# Reshaping a nanobody against acyl carrier protein

The starting design was a 120-residue nanobody modelled against acyl carrier protein, a small acidic protein that carries intermediates of fatty acid synthesis. Every structure and outcome described here came from computer prediction, and none was measured.

Target sequence: MSNVEERVKKIVAEQLGVKEDIANDASFVDDLGADSLDTVELVMALEEEFECEIPDDEAEKITTVQQAIDYVAKNA

Starting nanobody sequence: QVQLQESGGGLVQAGGSLRLSCAASGSIFSEYVMGWYRQAPGKQRELLASINSDGRTRYADSVKDRFTISRDNAKNTVYLQINSLKPEDTAVYYCNSYRADSSGRFSRYWGQGTQVTVSS

This is the structural model for those sequences.
Amino acid sequence: MSNVEERVKKIVAEQLGVKEDIANDASFVDDLGADSLDTVELVMALEEEFECEIPDDEAEKITTVQQAIDYVAKNA
Amino acid sequence: QVQLQESGGGLVQAGGSLRLSCAASGSIFSEYVMGWYRQAPGKQRELLASINSDGRTRYADSVKDRFTISRDNAKNTVYLQINSLKPEDTAVYYCNSYRADSSGRFSRYWGQGTQVTVSS
């Protein structure tokens, strides 16, 4: 598990109140039970951890754990 | 459209305190995550604190012992109390509102910023 993958999964677990045993293809809403407030806070937490800004149109595309990993690996 | 207006900045001596205010227009304030950021010259904008619609707060480690975020839903206003100020806290402080709608669209709005200058 890459450092980015581990850090993203830790953030997802903390923000959504789930265990860190999270599948990479898990959907935040459909699989992990996130509501709209959760998704906003998740984006803010990712921006803070990786010291990047995620534009709104990119945030809309990040719906799975793998997509979050991919985005921050490319842009952080 | 959401409009945010910050106030309460200024010049203060090291060790001093300020209370920043952010007035939000409209009645959608209770549905947003509200945040305070700052940006010093030549640096990236950094998140300091946030407060969600349930009143749950979060702080950056660098400020968690000195800064306090709160909200007054009746006045559509968010506050940031900033204590024990240091010259390193000199920056423009921005208020932010952020939400995702039921279709997954994200909306983020920023205020104009208020200058905080901490003299030694």

Residues are numbered sequentially along each chain, without an antibody numbering scheme.

The nanobody sat across the target helix running from S36 to E48. Binder V33 in CDR1, L47 in the framework and Y98 in CDR3 covered a hydrophobic patch formed by target V40, V43 and M44, while F106 in CDR3 lay between that helix and target D56, A59 and E60. Around this center, binder R45, R56, R58 and R108 formed salt bridges with target E53, E41, E48 and E47, respectively, and binder N52 hydrogen-bonded to E41.

Each mutant was made from and compared with the parent, the leading design at that point. All mutations were in the binder.

## 1. R58T

In CDR2, R58 rested against target A45 and formed a salt bridge with E48. Replacing it with threonine gave a predicted gain, and this mutant became the parent. T58 made no lasting contact with the target, so no new interaction explained the gain. An exposed salt bridge may have been worth little once the cost of desolvating and ordering a long arginine was paid.

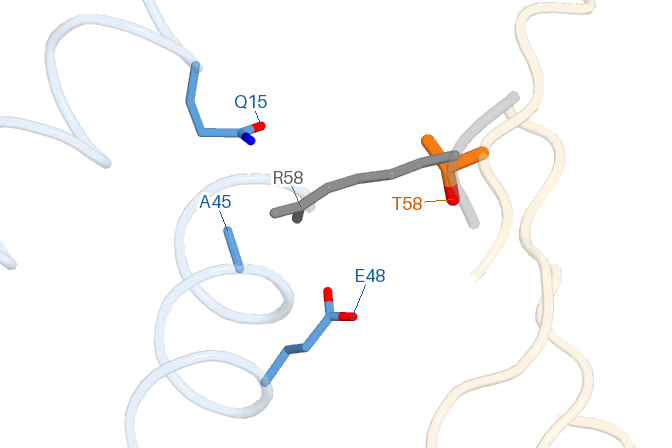
R58T near target Q15, A45 and E48, with the old side chain in gray, the new one in orange and target residues in blue. Only one of the repeated predictions is pictured each time, with dashes for its possible hydrogen bonds; only those that persist from model to model count as bonds in the text.

## 2. S102V

S102, in CDR3, only grazed target S36. With valine there, predicted binding was essentially unchanged, and the parent was kept. V102 found no persistent partner, suggesting that the added hydrophobic surface had nothing to bury itself against.

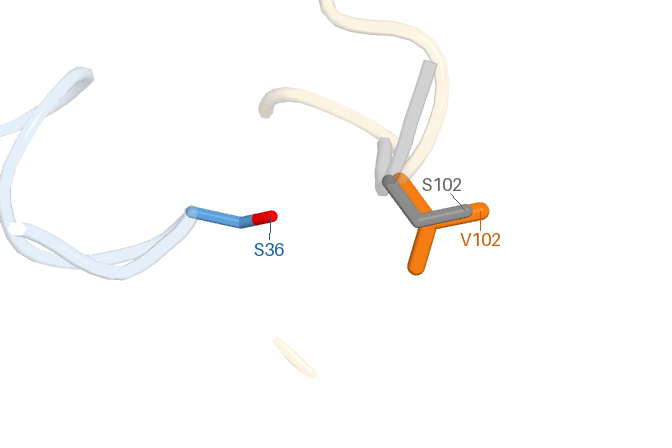
S102V beside target S36.

## 3. Y32R

Y32 in CDR1 made marginal contact with target L37. The arginine mutant was expected to be a much weaker binder and was set aside. R32 did not engage the target, but losing so faint a contact hardly accounted for so large an effect.

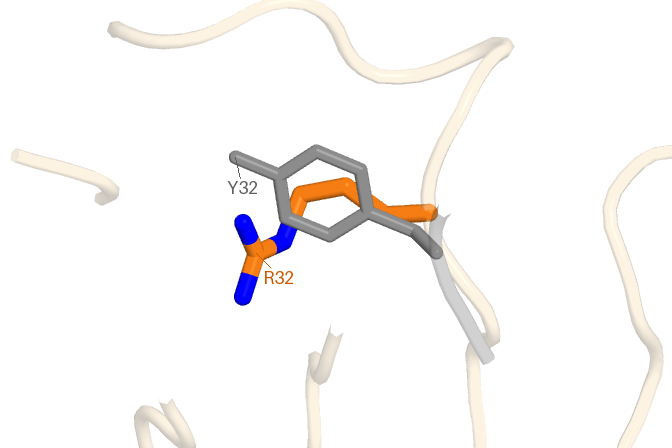
Y32R, with the old binder overlaid on the new pose and no target residue close enough to draw.

## 4. Y98L/R105K

Both mutations fell in CDR3, where Y98 covered target V40, V43 and M44 and R105 leaned against E60. The pair produced a large predicted loss and was dropped. The mutant could not be placed reliably on the target. Leucine may have covered the hydrophobic patch less fully than the aromatic ring, although the lysine could also have contributed.

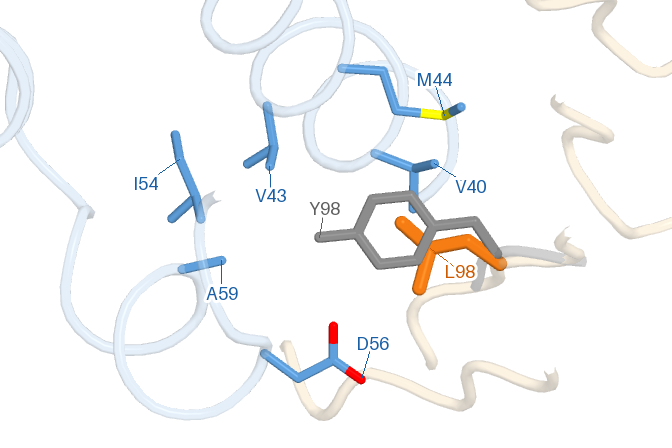
Y98L near target V40, V43 and M44.

## 5. R105F

R105, which lay against target E60, was next changed alone, to phenylalanine. This was computed to be strongly unfavorable, and the arginine stayed. No dependable binding pose emerged. A positive, flexible side chain probably suited this acidic edge better than a nonpolar ring did.

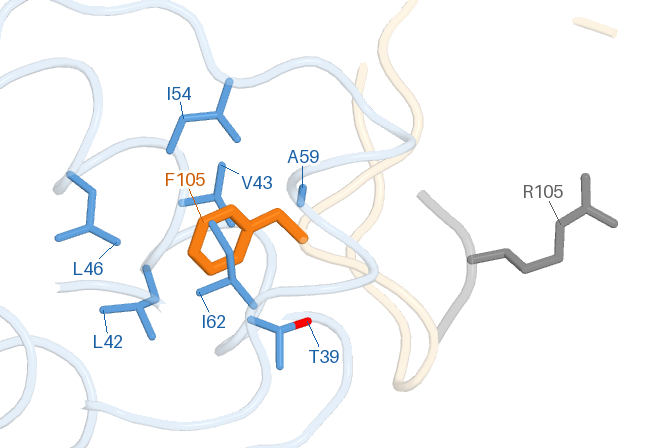
R105F, laid onto the parent's pose, near target residues including T39, V43, I54 and A59.

## 6. Y98I/R108Y

Y98 sat on the hydrophobic patch, while R108 in CDR3 formed a salt bridge with target E47 and a backbone hydrogen bond to D56. The double mutant was expected to bind far more weakly and was rejected. Its position on the target was uncertain. Isoleucine removed the ring and tyrosine removed the charge facing E47, and either might have caused the loss.

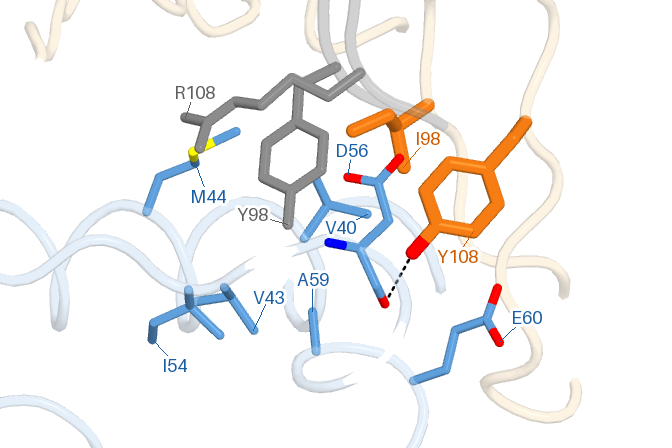
Y98I/R108Y near target V40, V43, M44 and D56.

## 7. R99A/S102V

These CDR3 positions were peripheral, R99 brushing target V40 and S102 brushing S36. Together the mutations gave a predicted gain, and both passed into the new parent. A99 and V102 kept the same faint contacts, while binder L47 now reached target E48. Because S102V alone had been neutral, R99A was the likelier contributor, though it was never tested singly. A small side chain may have let the loop settle more easily.

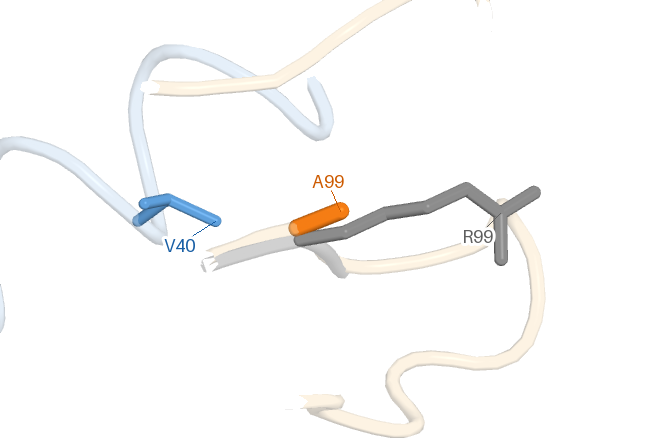
R99A beside target V40.

## 8. I28F

I28 in CDR1 had no regular contact with the target. Phenylalanine left predicted binding about where it was and was not retained. F28 also stayed clear of the target. Binder E31 came to rest against target L37, apparently with little net benefit.

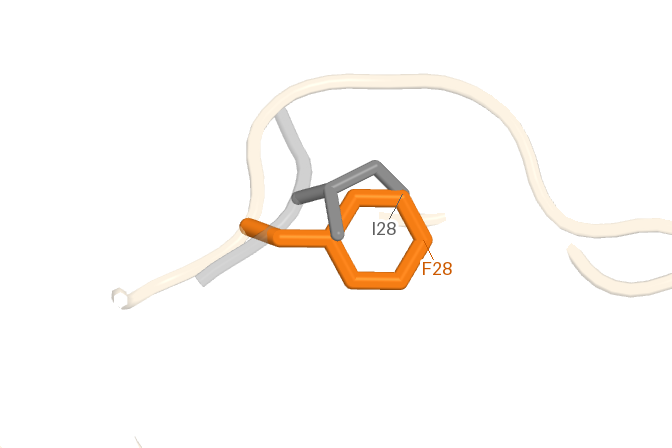
I28F, with no target residue close enough to draw.

## 9. Y32R/S103Y

Y32 lightly touched target L37, and S103 in CDR3 lay off the interface. This combination was expected to be a stronger binder and became the parent. Neither new side chain held a contact with the target. Binder V33 lost its contact with target E41, and F106 lost its backbone hydrogen bond to E60, so the contacts did not explain the gain.

Y32R alone had caused a large predicted loss in an earlier parent. Its effect appeared to depend on context, which now included A99, V102 and Y103.

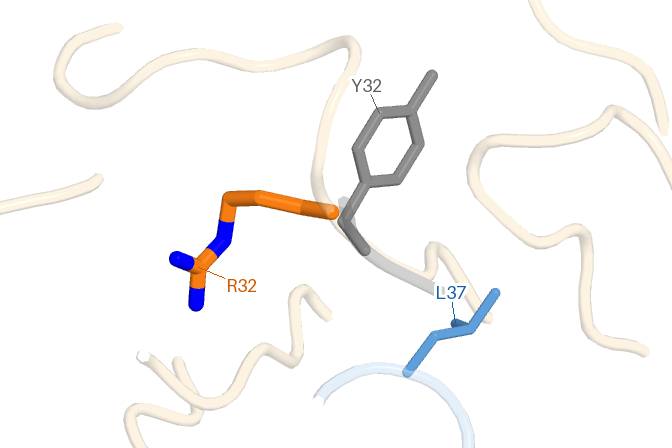
Y32R near target L37.

## 10. A100Y/S107N

In CDR3, A100 lay just within reach of target S36, T39 and V40, and S107 just within reach of D56. Enlarging both was computed to be highly unfavorable, so neither mutation was kept. The mutant had no well-defined pose. Tyrosine may have been too bulky so close to the helix, but its effect could not be separated from that of the asparagine.

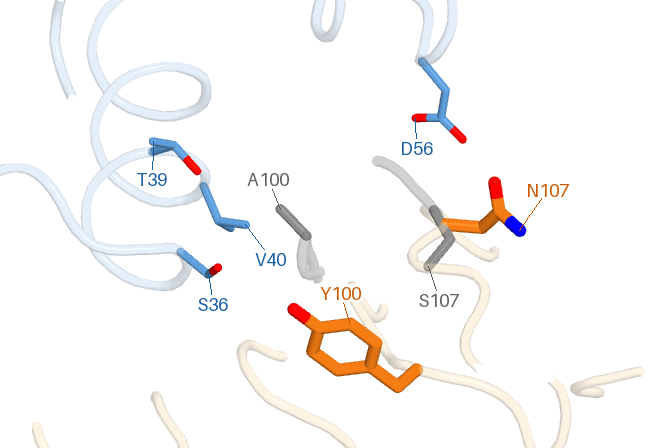
A100Y/S107N, laid onto the parent's pose, near target S36, T39, V40 and D56.

## 11. S53E/V102L

S53 in CDR2 skimmed target L37, and V102 skimmed S36. A large predicted loss followed the two mutations, and the parent stood.

Neither new residue engaged the target, and the nanobody shifted. Binder V33 exchanged target M44 for L37, while the R45 salt bridge to E53 and the N52 hydrogen bond to E41 disappeared. New contacts from binder R105 to target E60 and from R108 to the I54 backbone evidently did not compensate. Repulsion between the added glutamate and the acidic target was one possible cause.

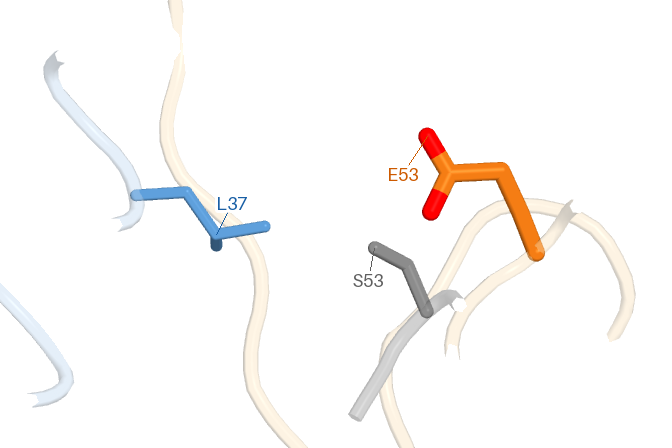
S53E near target L37.

## 12. Y98W/S107K

Y98 spanned target V40, V43 and M44, whereas S107 only approached D56. The mutant was expected to be a far weaker binder and was discarded. It could not be docked with confidence. Tryptophan preserved aromatic character but may have been the wrong size or shape, and the longer side chain at 107 may also have disturbed the loop.

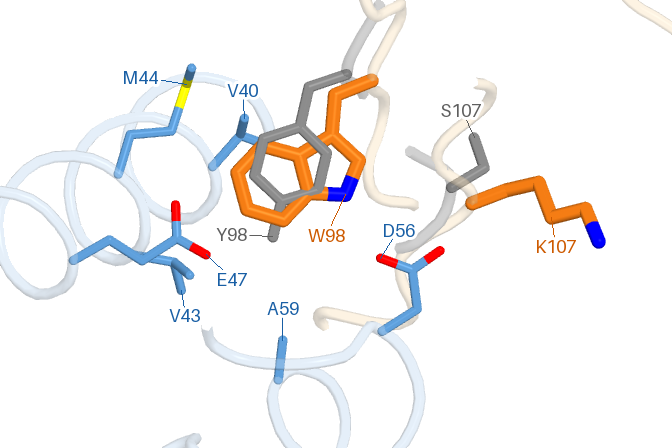
Y98W/S107K near target V40, V43, M44, E47 and D56.

## 13. V33L/V102N

V33 nestled against target V40 and M44, and V102 lay at the fringe near S36. These mutations were computed to be very unfavorable and were not carried forward. No reliable complex was obtained. Since position 102 had accepted both serine and valine, suspicion fell mainly on the fit of leucine at 33, though this remained unproven.

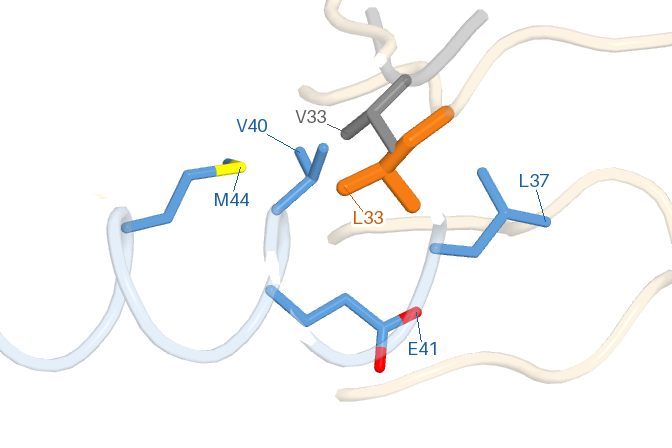
V33L near target L37, V40, E41 and M44.

## 14. D54A

D54 in CDR2 had only a glancing contact with target L37. Alanine made no appreciable difference to predicted binding, and the parent remained. A54 lost even that contact. Removing a negative charge at this outlying position seemed to offer little, despite the target's acidity.

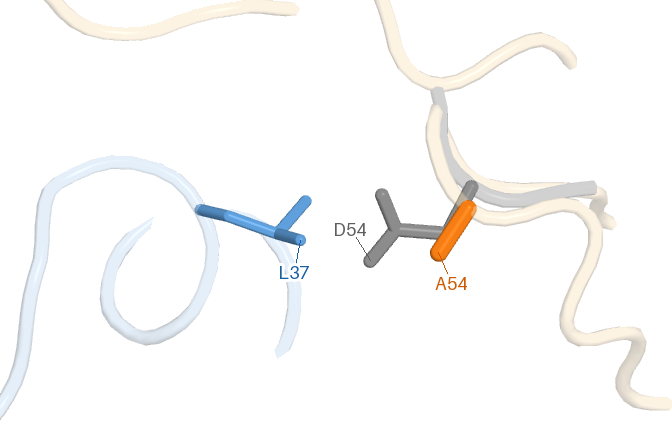
D54A near target L37.

## 15. S50D/R56Y

Within CDR2, S50 lay close to target M44, and R56 by now only brushed L37 and E41. The result was a large predicted loss, and the mutant was dropped. Its binding pose was unresolved. The pair placed a carboxylate beside the hydrophobic patch and removed a positive charge near E41, both plausibly poor matches for this surface.

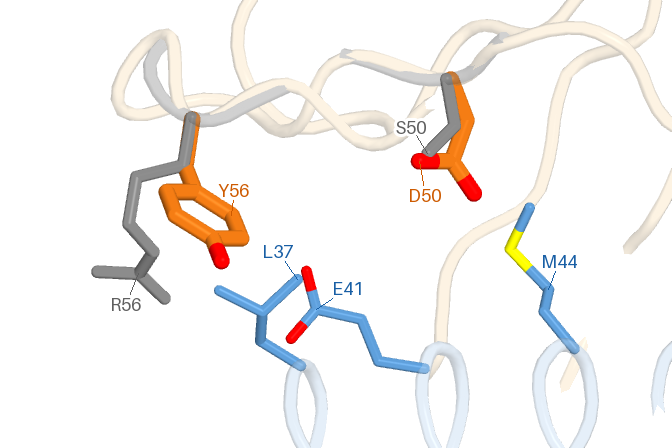
S50D/R56Y, laid onto the parent's pose, near target L37, E41 and M44.

## 16. R32Y/V33A

This mutant restored tyrosine at 32, where arginine had no stable partner, and trimmed V33, which contacted target V40 and M44. It was expected to bind much more weakly and was rejected. No convincing pose was found. Alanine may have left a gap over the patch, although the reversion at 32 could also have mattered.

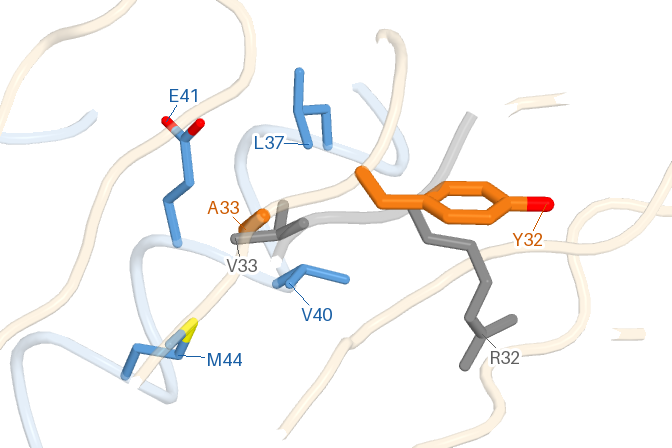
R32Y/V33A near target L37, V40, E41 and M44.

## 17. A99Y/S107E

A99 and S107 made slight contact with target V40 and D56, respectively. Tyrosine and glutamate in their places were computed to be strongly unfavorable, leaving the parent in place.

The new residues retained those slight contacts. Binder F106 regained its backbone hydrogen bond to target E60 and R108 added a salt bridge to D56, while D101 lost a backbone hydrogen bond to S36. These changes did not clearly explain the loss. Bulk at 99 or a negative charge beside D56 might have been responsible.

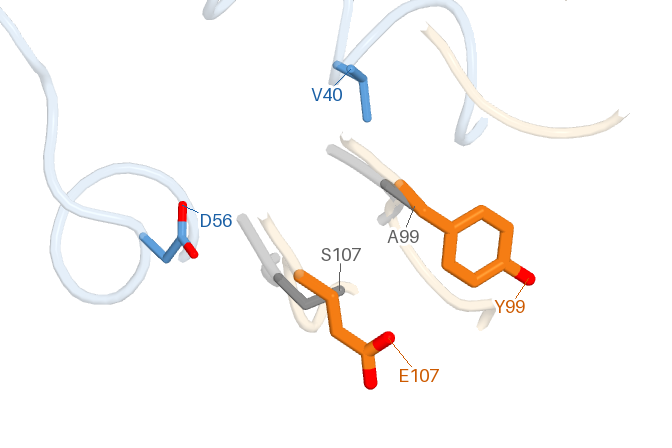
A99Y/S107E near target V40 and D56.

## 18. V33M/F106S

V33 contacted target V40 and M44, and F106 nested among T39, V40, V43, D56, A59 and E60. Changing both brought a large predicted loss, and neither mutation survived. The nanobody no longer had a trustworthy pose. Serine could hardly have filled the space left by the ring, and methionine may have fitted poorly at 33.

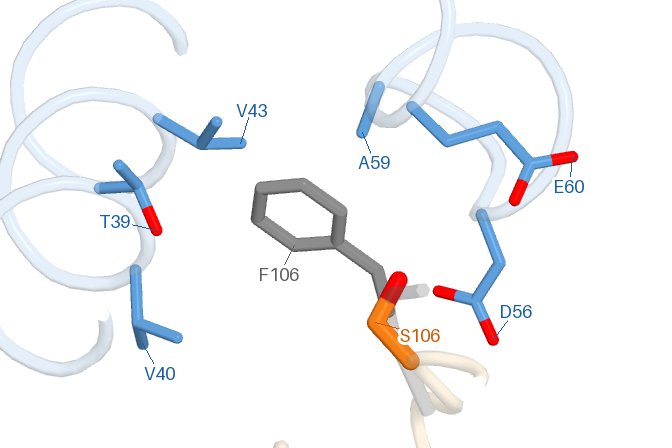
F106S, laid onto the parent's pose, among target T39, V40, V43, D56, A59 and E60.

## 19. Y98L/A99L

Y98 covered target V40, V43 and M44, with neighboring A99 just touching V40. The double leucine mutant was expected to be a much weaker binder and was set aside. L98 still reached V40 and M44 but no longer V43, and L99 added no contact. Incomplete coverage of the patch was a likely reason, possibly compounded by bulk at 99.

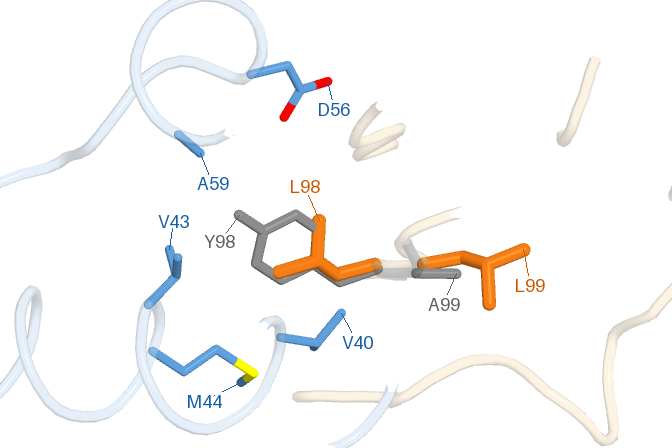
Y98L/A99L near target V40, V43 and M44.

## The resulting design

The best design overall was mutant 9, which carried Y32R/R58T/R99A/S102V/S103Y. It had a confidently modelled interface and was expected to be a much stronger binder than the starting nanobody.

Final nanobody sequence: QVQLQESGGGLVQAGGSLRLSCAASGSIFSERVMGWYRQAPGKQRELLASINSDGRTTYADSVKDRFTISRDNAKNTVYLQINSLKPEDTAVYYCNSYAADVYGRFSRYWGQGTQVTVSS

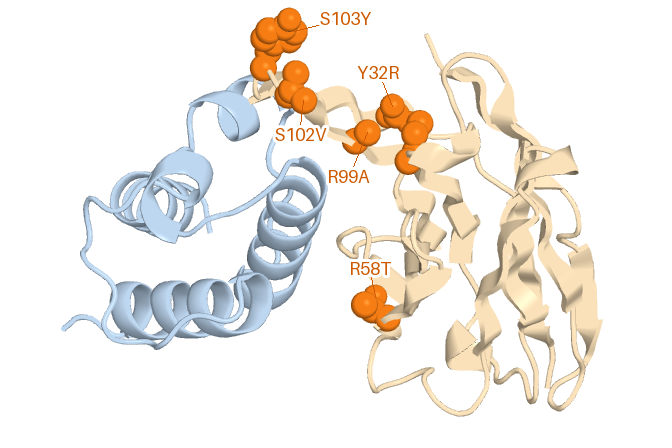
The final complex, with the target in pale blue, the binder in pale orange and side chains that differ from the start as orange spheres.

## What the predictions favored

The predictions favored close hydrophobic coverage of target V40, V43 and M44. Binder V33 supplied a compact branched side chain, L47 an aliphatic contact with M44, Y98 a ring spanning the patch, and F106 another ring reaching toward A59 and E60. Every mutant altering 33, 98 or 106 suffered a large predicted loss, although each also carried another mutation.

Around this core, the favored design met the target's polar rim with complementary groups. Binder R45 paired with target E53, R108 with E47 and N52 with E41. Hydrogen bonds involving backbone linked binder Q44 to target E51, D101 to S36 and R108 to D56. Arginine was also preferred to phenylalanine at 105. Positive charge was not always helpful, since the predicted gains included threonine for arginine at 58 and, alongside S102V, alanine for arginine at 99.

The predictions argued for avoiding resized core residues and, more tentatively because the evidence came from paired mutations, bulk at 99 or 100, longer side chains at 107, and new acidic residues at 50 or 53. The improvements all came from the periphery, where the effect of a mutation could depend on the rest of the binder.